The target is a putative nuclear movement protein from Entamoeba, possibly just one domain of it.

Target sequence: MTRDPINNGAVYEKYKFTQTLNEVTVTVTYPSPIKGKDVNCKITNDELFLQIKGETFINGKLSKLVKKNDCCWTIEDKTTVVIDLAKQKTMDWWSCVIIGDEEIDTKKIKAETVGDVNELDGDTKELVQKMMFDQHQKELGLPTSDEIDKMKAFEKFKTQHPEMDFSNAKMMN

Starting binder: SLRELRIELRYLLRMIKEAVKEYKASPDSDPEEREKIYNRIVFLALLAMDVARKIRLEEKKEKRNQ

Here is the predicted structure of the unmutated complex.
Amino acid sequence: MTRDPINNGAVYEKYKFTQTLNEVTVTVTYPSPIKGKDVNCKITNDELFLQIKGETFINGKLSKLVKKNDCCWTIEDKTTVVIDLAKQKTMDWWSCVIIGDEEIDTKKIKAETVGDVNELDGDTKELVQKMMFDQHQKELGLPTSDEIDKMKAFEKFKTQHPEMDFSNAKMMN
Amino acid sequence: SLRELRIELRYLLRMIKEAVKEYKASPDSDPEEREKIYNRIVFLALLAMDVARKIRLEEKKEKRNQ
């Protein structure tokens, strides 16, 4: 059983993650202020370990590979450890961070969240995000954003016209 | 360096903007040319995202060392 993604990721008991096409961000919030000396974090190409003040929050094999030299961790807001994991294979959605965790349904990831090109103007940014999403969808054999919109429009039309018979109708290109 | 990364990102964003203009101007009657431009935009965008991530990473490392 998979869960729906939250910001392309999931919230677990001890940590949460989000992701873009090229990065996974893992967040752990501690109940009191922490300093760098309190954090023991080890990142390899395929393993992640996090301990805060002697308490282990994460210890396992990563579901996919990272480029360890491009990963880092920081403390934000005095209480939160943020781990940035550089995906070794970009354009590859992670269903979980640690092998064994409950997986998200990566087919439900939305076009608007696939990447961060915020320095582009609004219209150009939207087009580029759509293009990246659509190319990845095609590689996976999944519907593009235009195809999804057509499916939604057809379903809406069906609900607005219950008197019409759609039993033989097929989705067209 | 951070300076070099920011210069690189600026060039990539400019190339994306020009490729998008080229895509919008291309005729529907030439789908092979439109696909070539499309693929170039996606490629440049992925490179720009990687550079942007490296900039954020370097900025975080500077903040942590302070």

Every structure and outcome here is a computed prediction, and none comes from a lab measurement.

## Variant 1

Will V20T/V42S/L46N let the binder engage the target more strongly than the starting design, our first reference?

Prediction: No, far less strongly. In the reference, binder Val20 meets target Thr124, Val42 sits against target Met131, Met132 and Gln135, and Leu46 meets target Met91. The variant cannot be placed reliably, perhaps because polar side chains suit this largely greasy surface poorly.

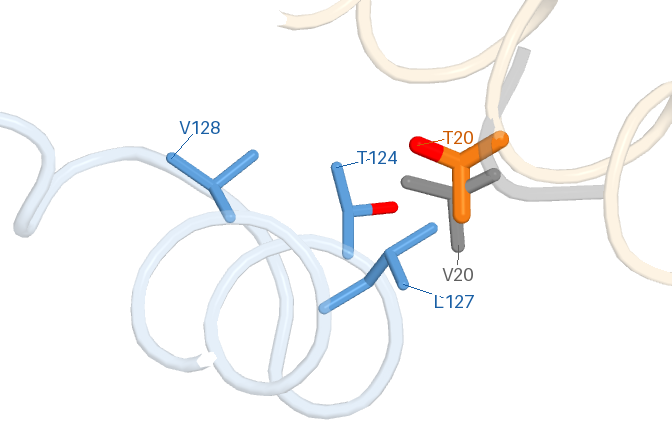
V20T near target Thr124, Leu127 and Val128, with the old side chain gray, the new one orange and target residues blue. Here and below, any dashes link polar atoms that lie close in one sampled model; the description keeps to bonds found in a majority of the models.

## Variant 2

With Y38S/L46M/K60R, is predicted binding tightened or loosened?

Prediction: Tightened, and this variant becomes the reference. On the binder's second helix, Met46 reaches target Leu21 and Thr90 as well as Met91, while Arg60 adds a salt bridge with target Glu76 to the one with Asp84. Binder Ser38 still touches target Met131 but lacks tyrosine's hydrogen bond to its backbone. The longer reach at 46 and 60 may outweigh that loss.

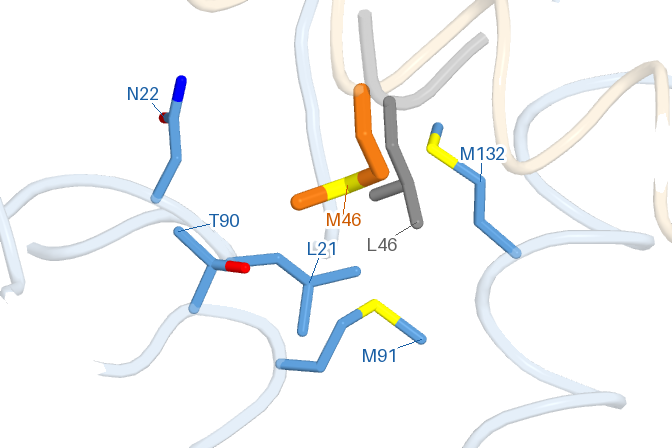
L46M among target Leu21, Asn22, Thr90, Met91 and Met132.

## Variant 3

Imagine a binder that differs from the reference only by K17R/E33L/N39S. How would its computed affinity compare?

Prediction: Roughly unchanged, so the reference stays. Binder Arg17 keeps lysine's contact with target Leu120 and adds a hydrogen bond to the Glu119 backbone, without evident benefit. Binder position 33 has no consistent partner, and 39 only grazes target Gln135 either way.

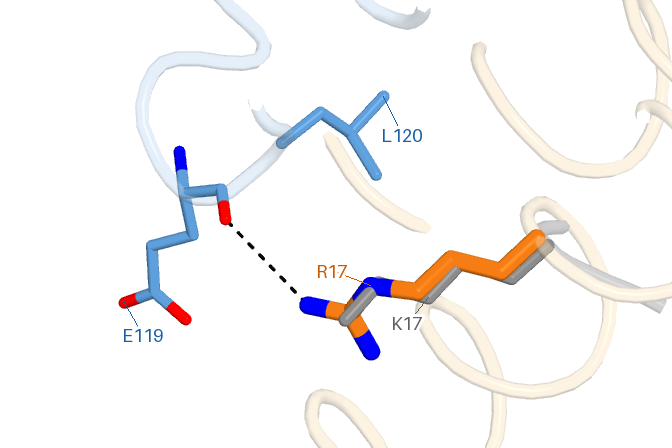
K17R beside target Glu119 and Leu120.

## Variant 4

Consider K24R/R53H. Does it raise, lower or preserve modelled binding?

Prediction: Preserves it, and neither swap is kept. Binder His53 retains arginine's contacts with target Glu23 and Ala86 and its hydrogen bond to the Asp70 backbone, and also hydrogen-bonds to Glu23, so it seems an adequate substitute. Binder position 24 trades a faint touch on target Leu127 for a hydrogen bond to the Asp123 backbone.

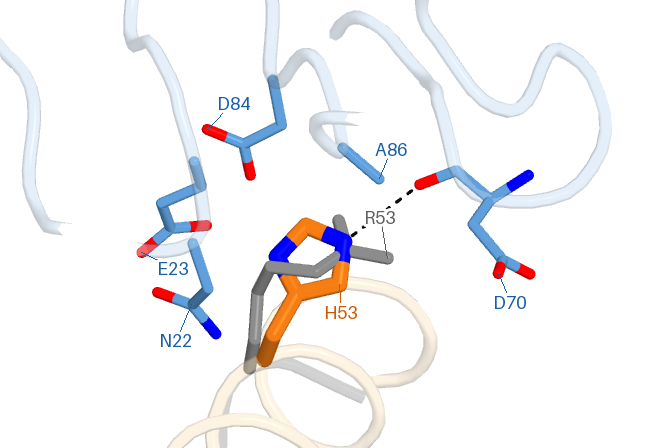
R53H near target Glu23, Asp70 and Ala86.

## Variant 5

Would L9I/Y23F/R64E help or hurt the predicted interaction?

Prediction: Neither, really, and the reference stands. Binder Phe23 lies against target Met131 as tyrosine does, suggesting the hydroxyl is dispensable. Binder Ile9 loses a marginal contact with target Glu119, and Glu64 loses arginine's hydrogen bond to the target's Trp73 backbone. Elsewhere, binder Asp50 gains a salt bridge with target Lys67.

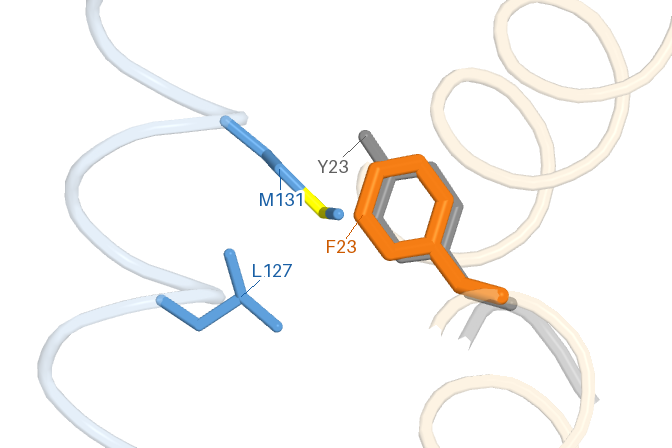
Y23F beside target Leu127 and Met131.

## Variant 6

Should I expect N39S/R56E to boost binding?

Prediction: No, expect a steep decline, with no dependable binding arrangement. N39S, at the fringe near target Gln135, is tolerated in variant 3, so suspicion falls on R56E. Binder Arg56 forms a salt bridge with target Glu23, and glutamate would likely turn that attraction into repulsion.

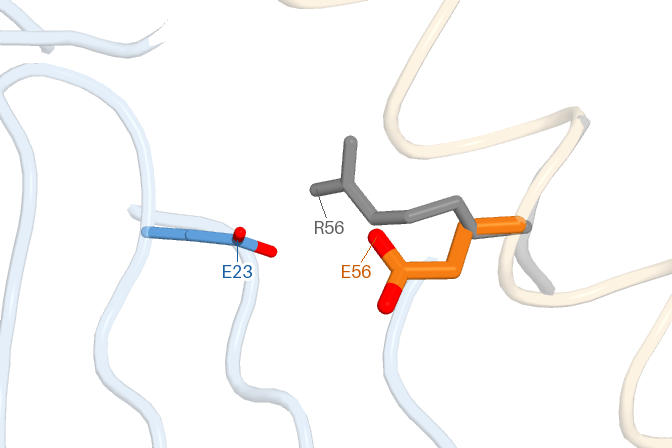
R56E near target Glu23, with the variant laid onto the earlier design's pose.

## Variant 7

Will D28N/R64M let the binder engage the target more strongly?

Prediction: No, about as strongly, so the reference is unchanged. Binder position 28 lies in a loop with no lasting target contact. Binder Met64 rests against target Thr74 in place of arginine's hydrogen bond to the Trp73 backbone, which again looks expendable.

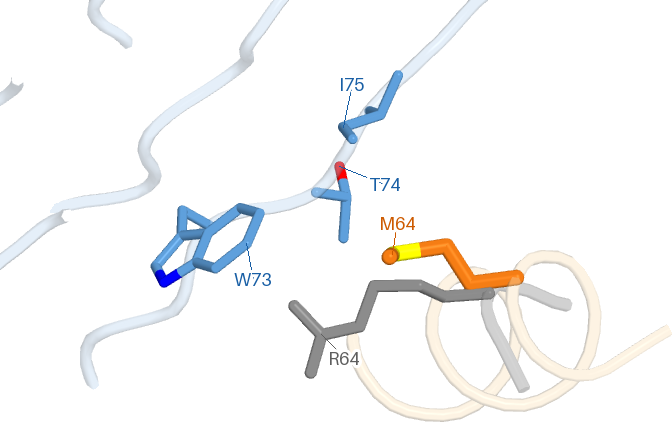
R64M beside target Trp73, Thr74 and Ile75.

## Variant 8

With V42N/M49H/R64V, is predicted binding tightened or loosened?

Prediction: Greatly loosened, leaving the binder's placement uncertain. In the reference, binder Met49 nestles among target Asn22, Gly115, Val117 and Met132, and Val42 meets target Met131, Met132 and Gln135. More polar replacements at these sites are likelier culprits than the swap at binder position 64, which has already tolerated changes.

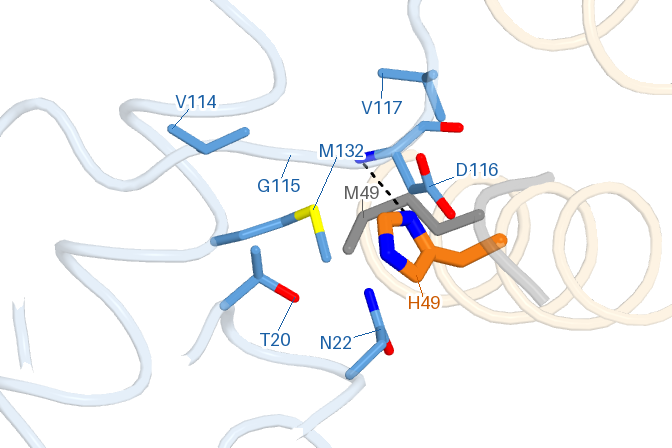
M49H among target Asn22, Gly115, Val117 and Met132.

## Variant 9

Suppose the reference carries V20M/Y23L/A45S. How would its computed affinity compare?

Prediction: Lower than the reference. Binder position 20 shifts from target Thr124 to Leu127, Leu23 only skims target Met131, and Ser45 has less hold on target Met132 than alanine. Binder Ser38 and Ile41 also lose contact with target Met131 and Val128, respectively. The fit against this target helix appears to slacken.

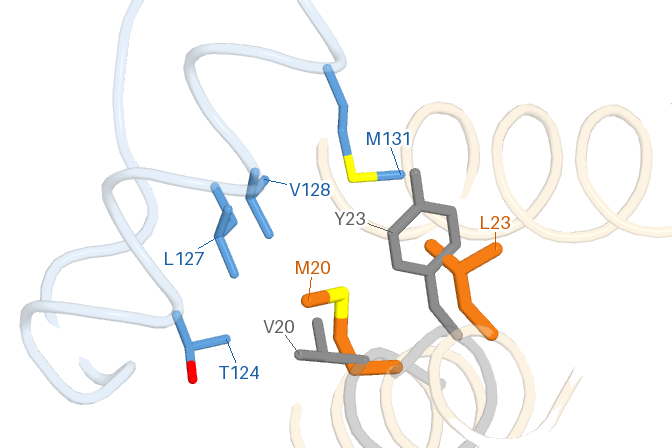
V20M/Y23L along target Thr124, Leu127, Val128 and Met131.

## Variant 10

Consider L9K/L13E/I16L. Does it raise, lower or preserve modelled binding?

Prediction: Preserves it, so the reference remains. On the binder's first helix, Leu16 keeps the contact with target Leu120, and Lys9 still just brushes target Glu119. Binder Glu13 loses Leu120 and brings a like charge near Glu119. Elsewhere, binder Arg53 gains a salt bridge with target Asp70 but nears the positive Lys67. These mixed contacts do not clearly explain the tie.

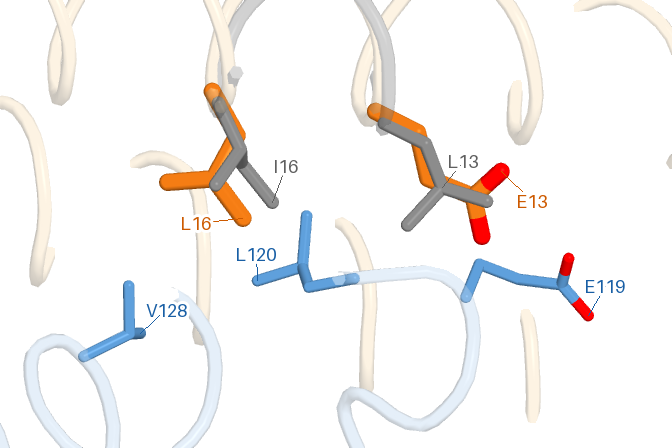
L13E/I16L near target Glu119, Leu120 and Val128.

## Variant 11

Would S38F/V42Y/L57F help or hurt the predicted interaction?

Prediction: Hurt, severely, and no credible complex emerges. Aromatic rings replace binder Ser38 and Val42, both against target Met131, and Leu57, against target Cys72. Crowding is plausible, though the starting design accommodates tyrosine at 38, making the other swaps more suspect.

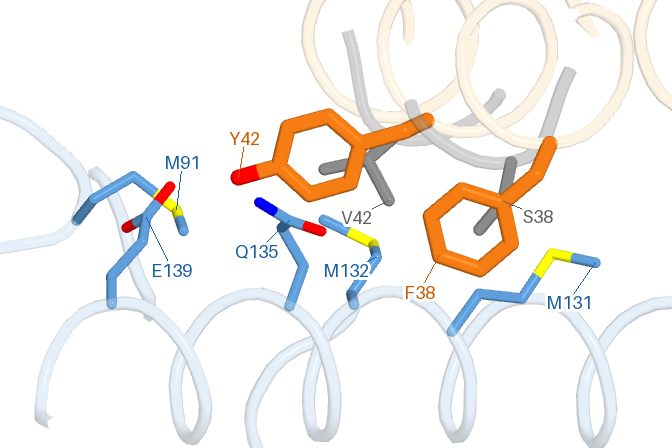
S38F/V42Y near target Met91, Met131, Met132 and Gln135.

## Variant 12

Should I expect Y23F/V42F to boost binding?

Prediction: No, expect a decline. Binder Phe23 keeps its contact with target Met131 and is tolerated in variant 5, which points to V42F. Binder Phe42 retains target Met132 and Gln135 but exchanges Met131 for Met91. Compact valine probably fits between these methionines better.

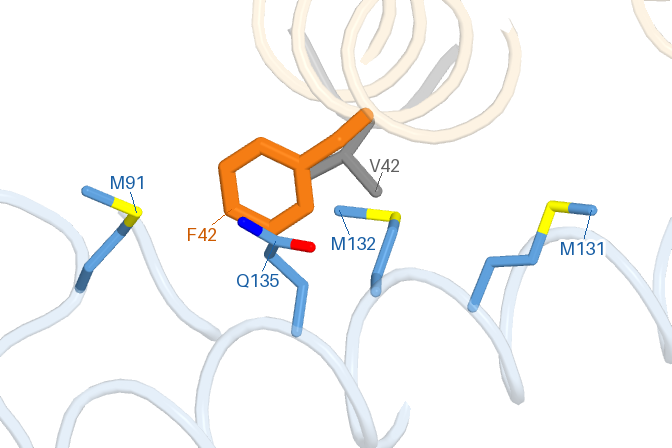
V42F among target Met91, Met131, Met132 and Gln135.

## Variant 13

Will S38A/R53K/L57M let the binder engage the target more strongly?

Prediction: No, less strongly. Binder Lys53 forms a salt bridge with target Glu23 but loses the hydrogen bond to the Asp70 backbone that arginine and histidine both make, a possible cause. Binder Ala38 still meets target Met131, and Met57 spreads from target Cys72 to Asp70 and Cys71, without rescuing the variant.

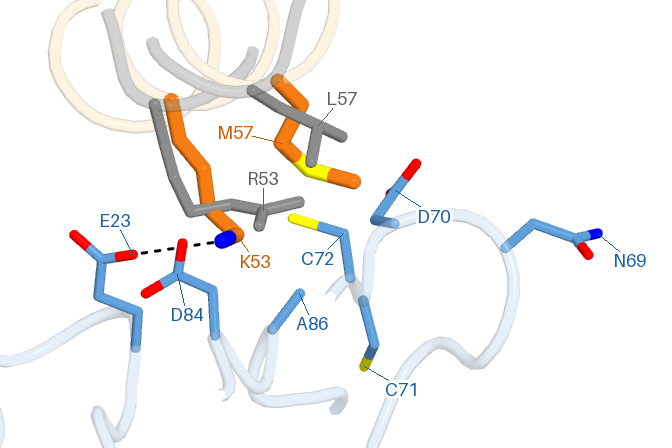
R53K/L57M near target Glu23, Asp70, Cys71 and Cys72.

## Variant 14

With A19G/L57I/R64Q, is predicted binding tightened or loosened?

Prediction: Tightened, making this the new reference. Binder Ile57 keeps target Cys72 and adds Asp84, so its branched shape may suit these target strands. Binder Gln64 hydrogen-bonds to the target backbone at Ile75 instead of Trp73, while position 19 has no regular partner before or after. No single swap can be credited.

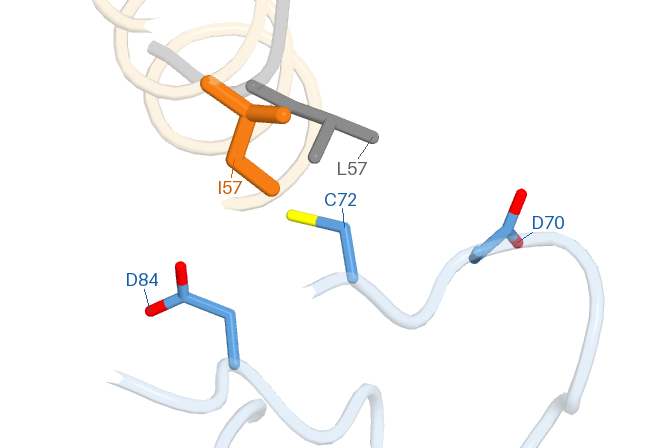
L57I beside target Asp70, Cys72 and Asp84.

## Variant 15

Imagine the reference altered only by L9Y/K61L. How would its computed affinity compare?

Prediction: Higher, and both swaps join the reference. Binder Tyr9 lies against target Glu119, which leucine hardly reaches. Binder Leu61 settles onto target Thr74, whereas lysine only grazes Cys72. Firmer packing at opposite ends of the interface may explain the gain.

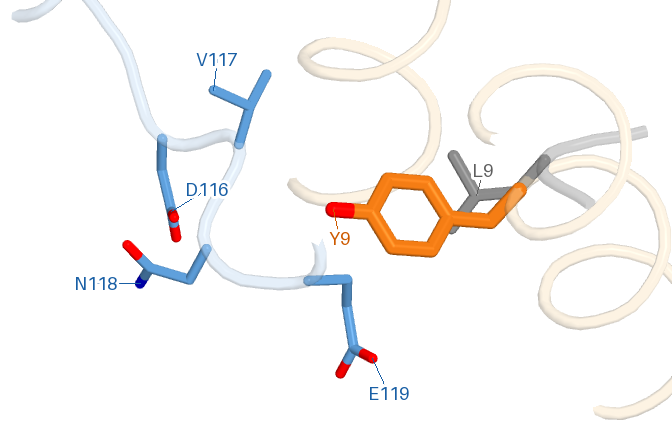
L9Y beside target Asp116, Val117, Asn118 and Glu119.

## Variant 16

Consider Y23F/K24R. Does it raise, lower or preserve modelled binding?

Prediction: Preserves it, and the reference holds. Binder Phe23 covers target Leu127 and Met131 just as tyrosine does, again suggesting that the ring is what counts. Binder Arg24 adds only glancing contacts with target Asp123 and Thr124 to the faint one with Leu127.

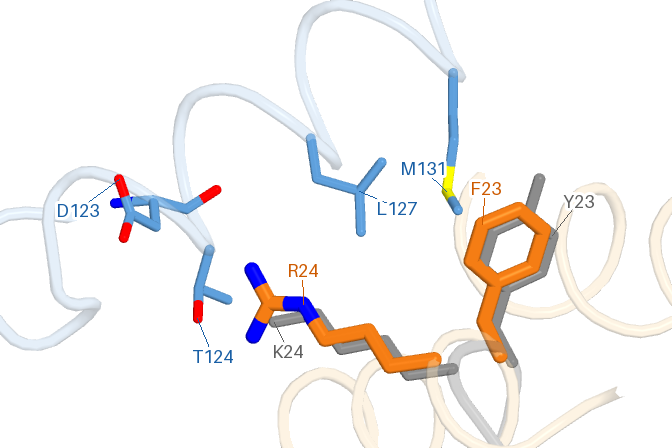
Y23F/K24R near target Asp123, Thr124, Leu127 and Met131.

## Variant 17

Would Y23V/I41L/M49N help or hurt the predicted interaction?

Prediction: Hurt, by a wide margin. Binder Val23 loses target Leu127, and Leu41 loses target Val128. Binder Asn49 leaves methionine's site among target Asn22, Gly115 and Met132 to touch Asp116. The thinner hydrophobic packing seems to outweigh new contacts made by binder Met46 and Arg53.

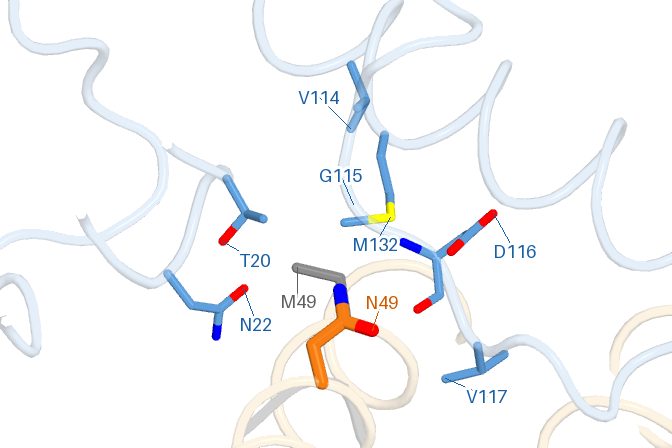
M49N near target Asn22, Gly115, Asp116 and Met132.

## The final design

The best design is variant 15, carrying L9Y/A19G/Y38S/L46M/L57I/K60R/K61L/R64Q. It has a confidently modelled interface and is predicted to bind far better than the start.

Final binder: SLRELRIEYRYLLRMIKEGVKEYKASPDSDPEEREKISNRIVFLAMLAMDVARKIRIEERLEKQNQ

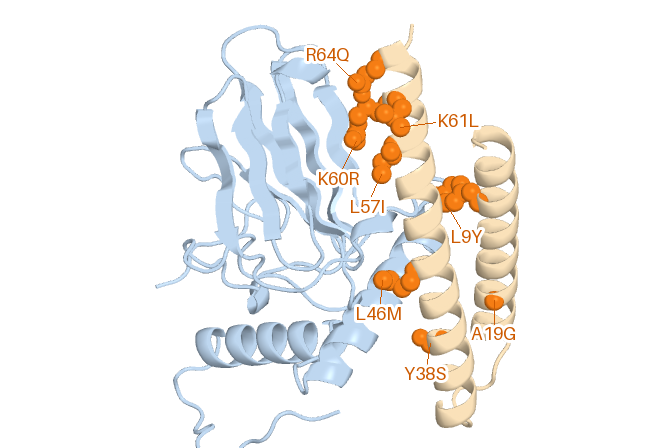
The final complex, with the target pale blue, the binder pale orange and side chains that differ from the start as orange spheres.

## What does this target want from a binder?

The predictions favor a snug hydrophobic center, although the swaps come in groups and individual roles remain inferred. Binder Val20, Ile41, Val42 and Ala45, with an aromatic ring at 23, cover the target helix bearing Thr124, Leu127, Val128, Met131 and Met132. Flexible methionines at binder positions 46 and 49 reach the target loops around Asn22, Met91 and Gly115.

Beside that center, they favor arginine at binder positions 56 and 60, facing the target's acidic Glu23 and Asp84, and arginine or histidine at 53 to hydrogen-bond with the target's Asp70 backbone. At the ends, binder Ile57 and Leu61 suit target Cys72 and Thr74, while binder Tyr9 meets target Glu119 and Ile16 meets Leu120. Binder positions 17, 24, 28, 33, 39 and 64 appear more forgiving.

The predictions argue against polar or aromatic side chains at binder position 42, polar replacements for Met49, trading the ring at 23 for a smaller side chain, and a negative charge at 56.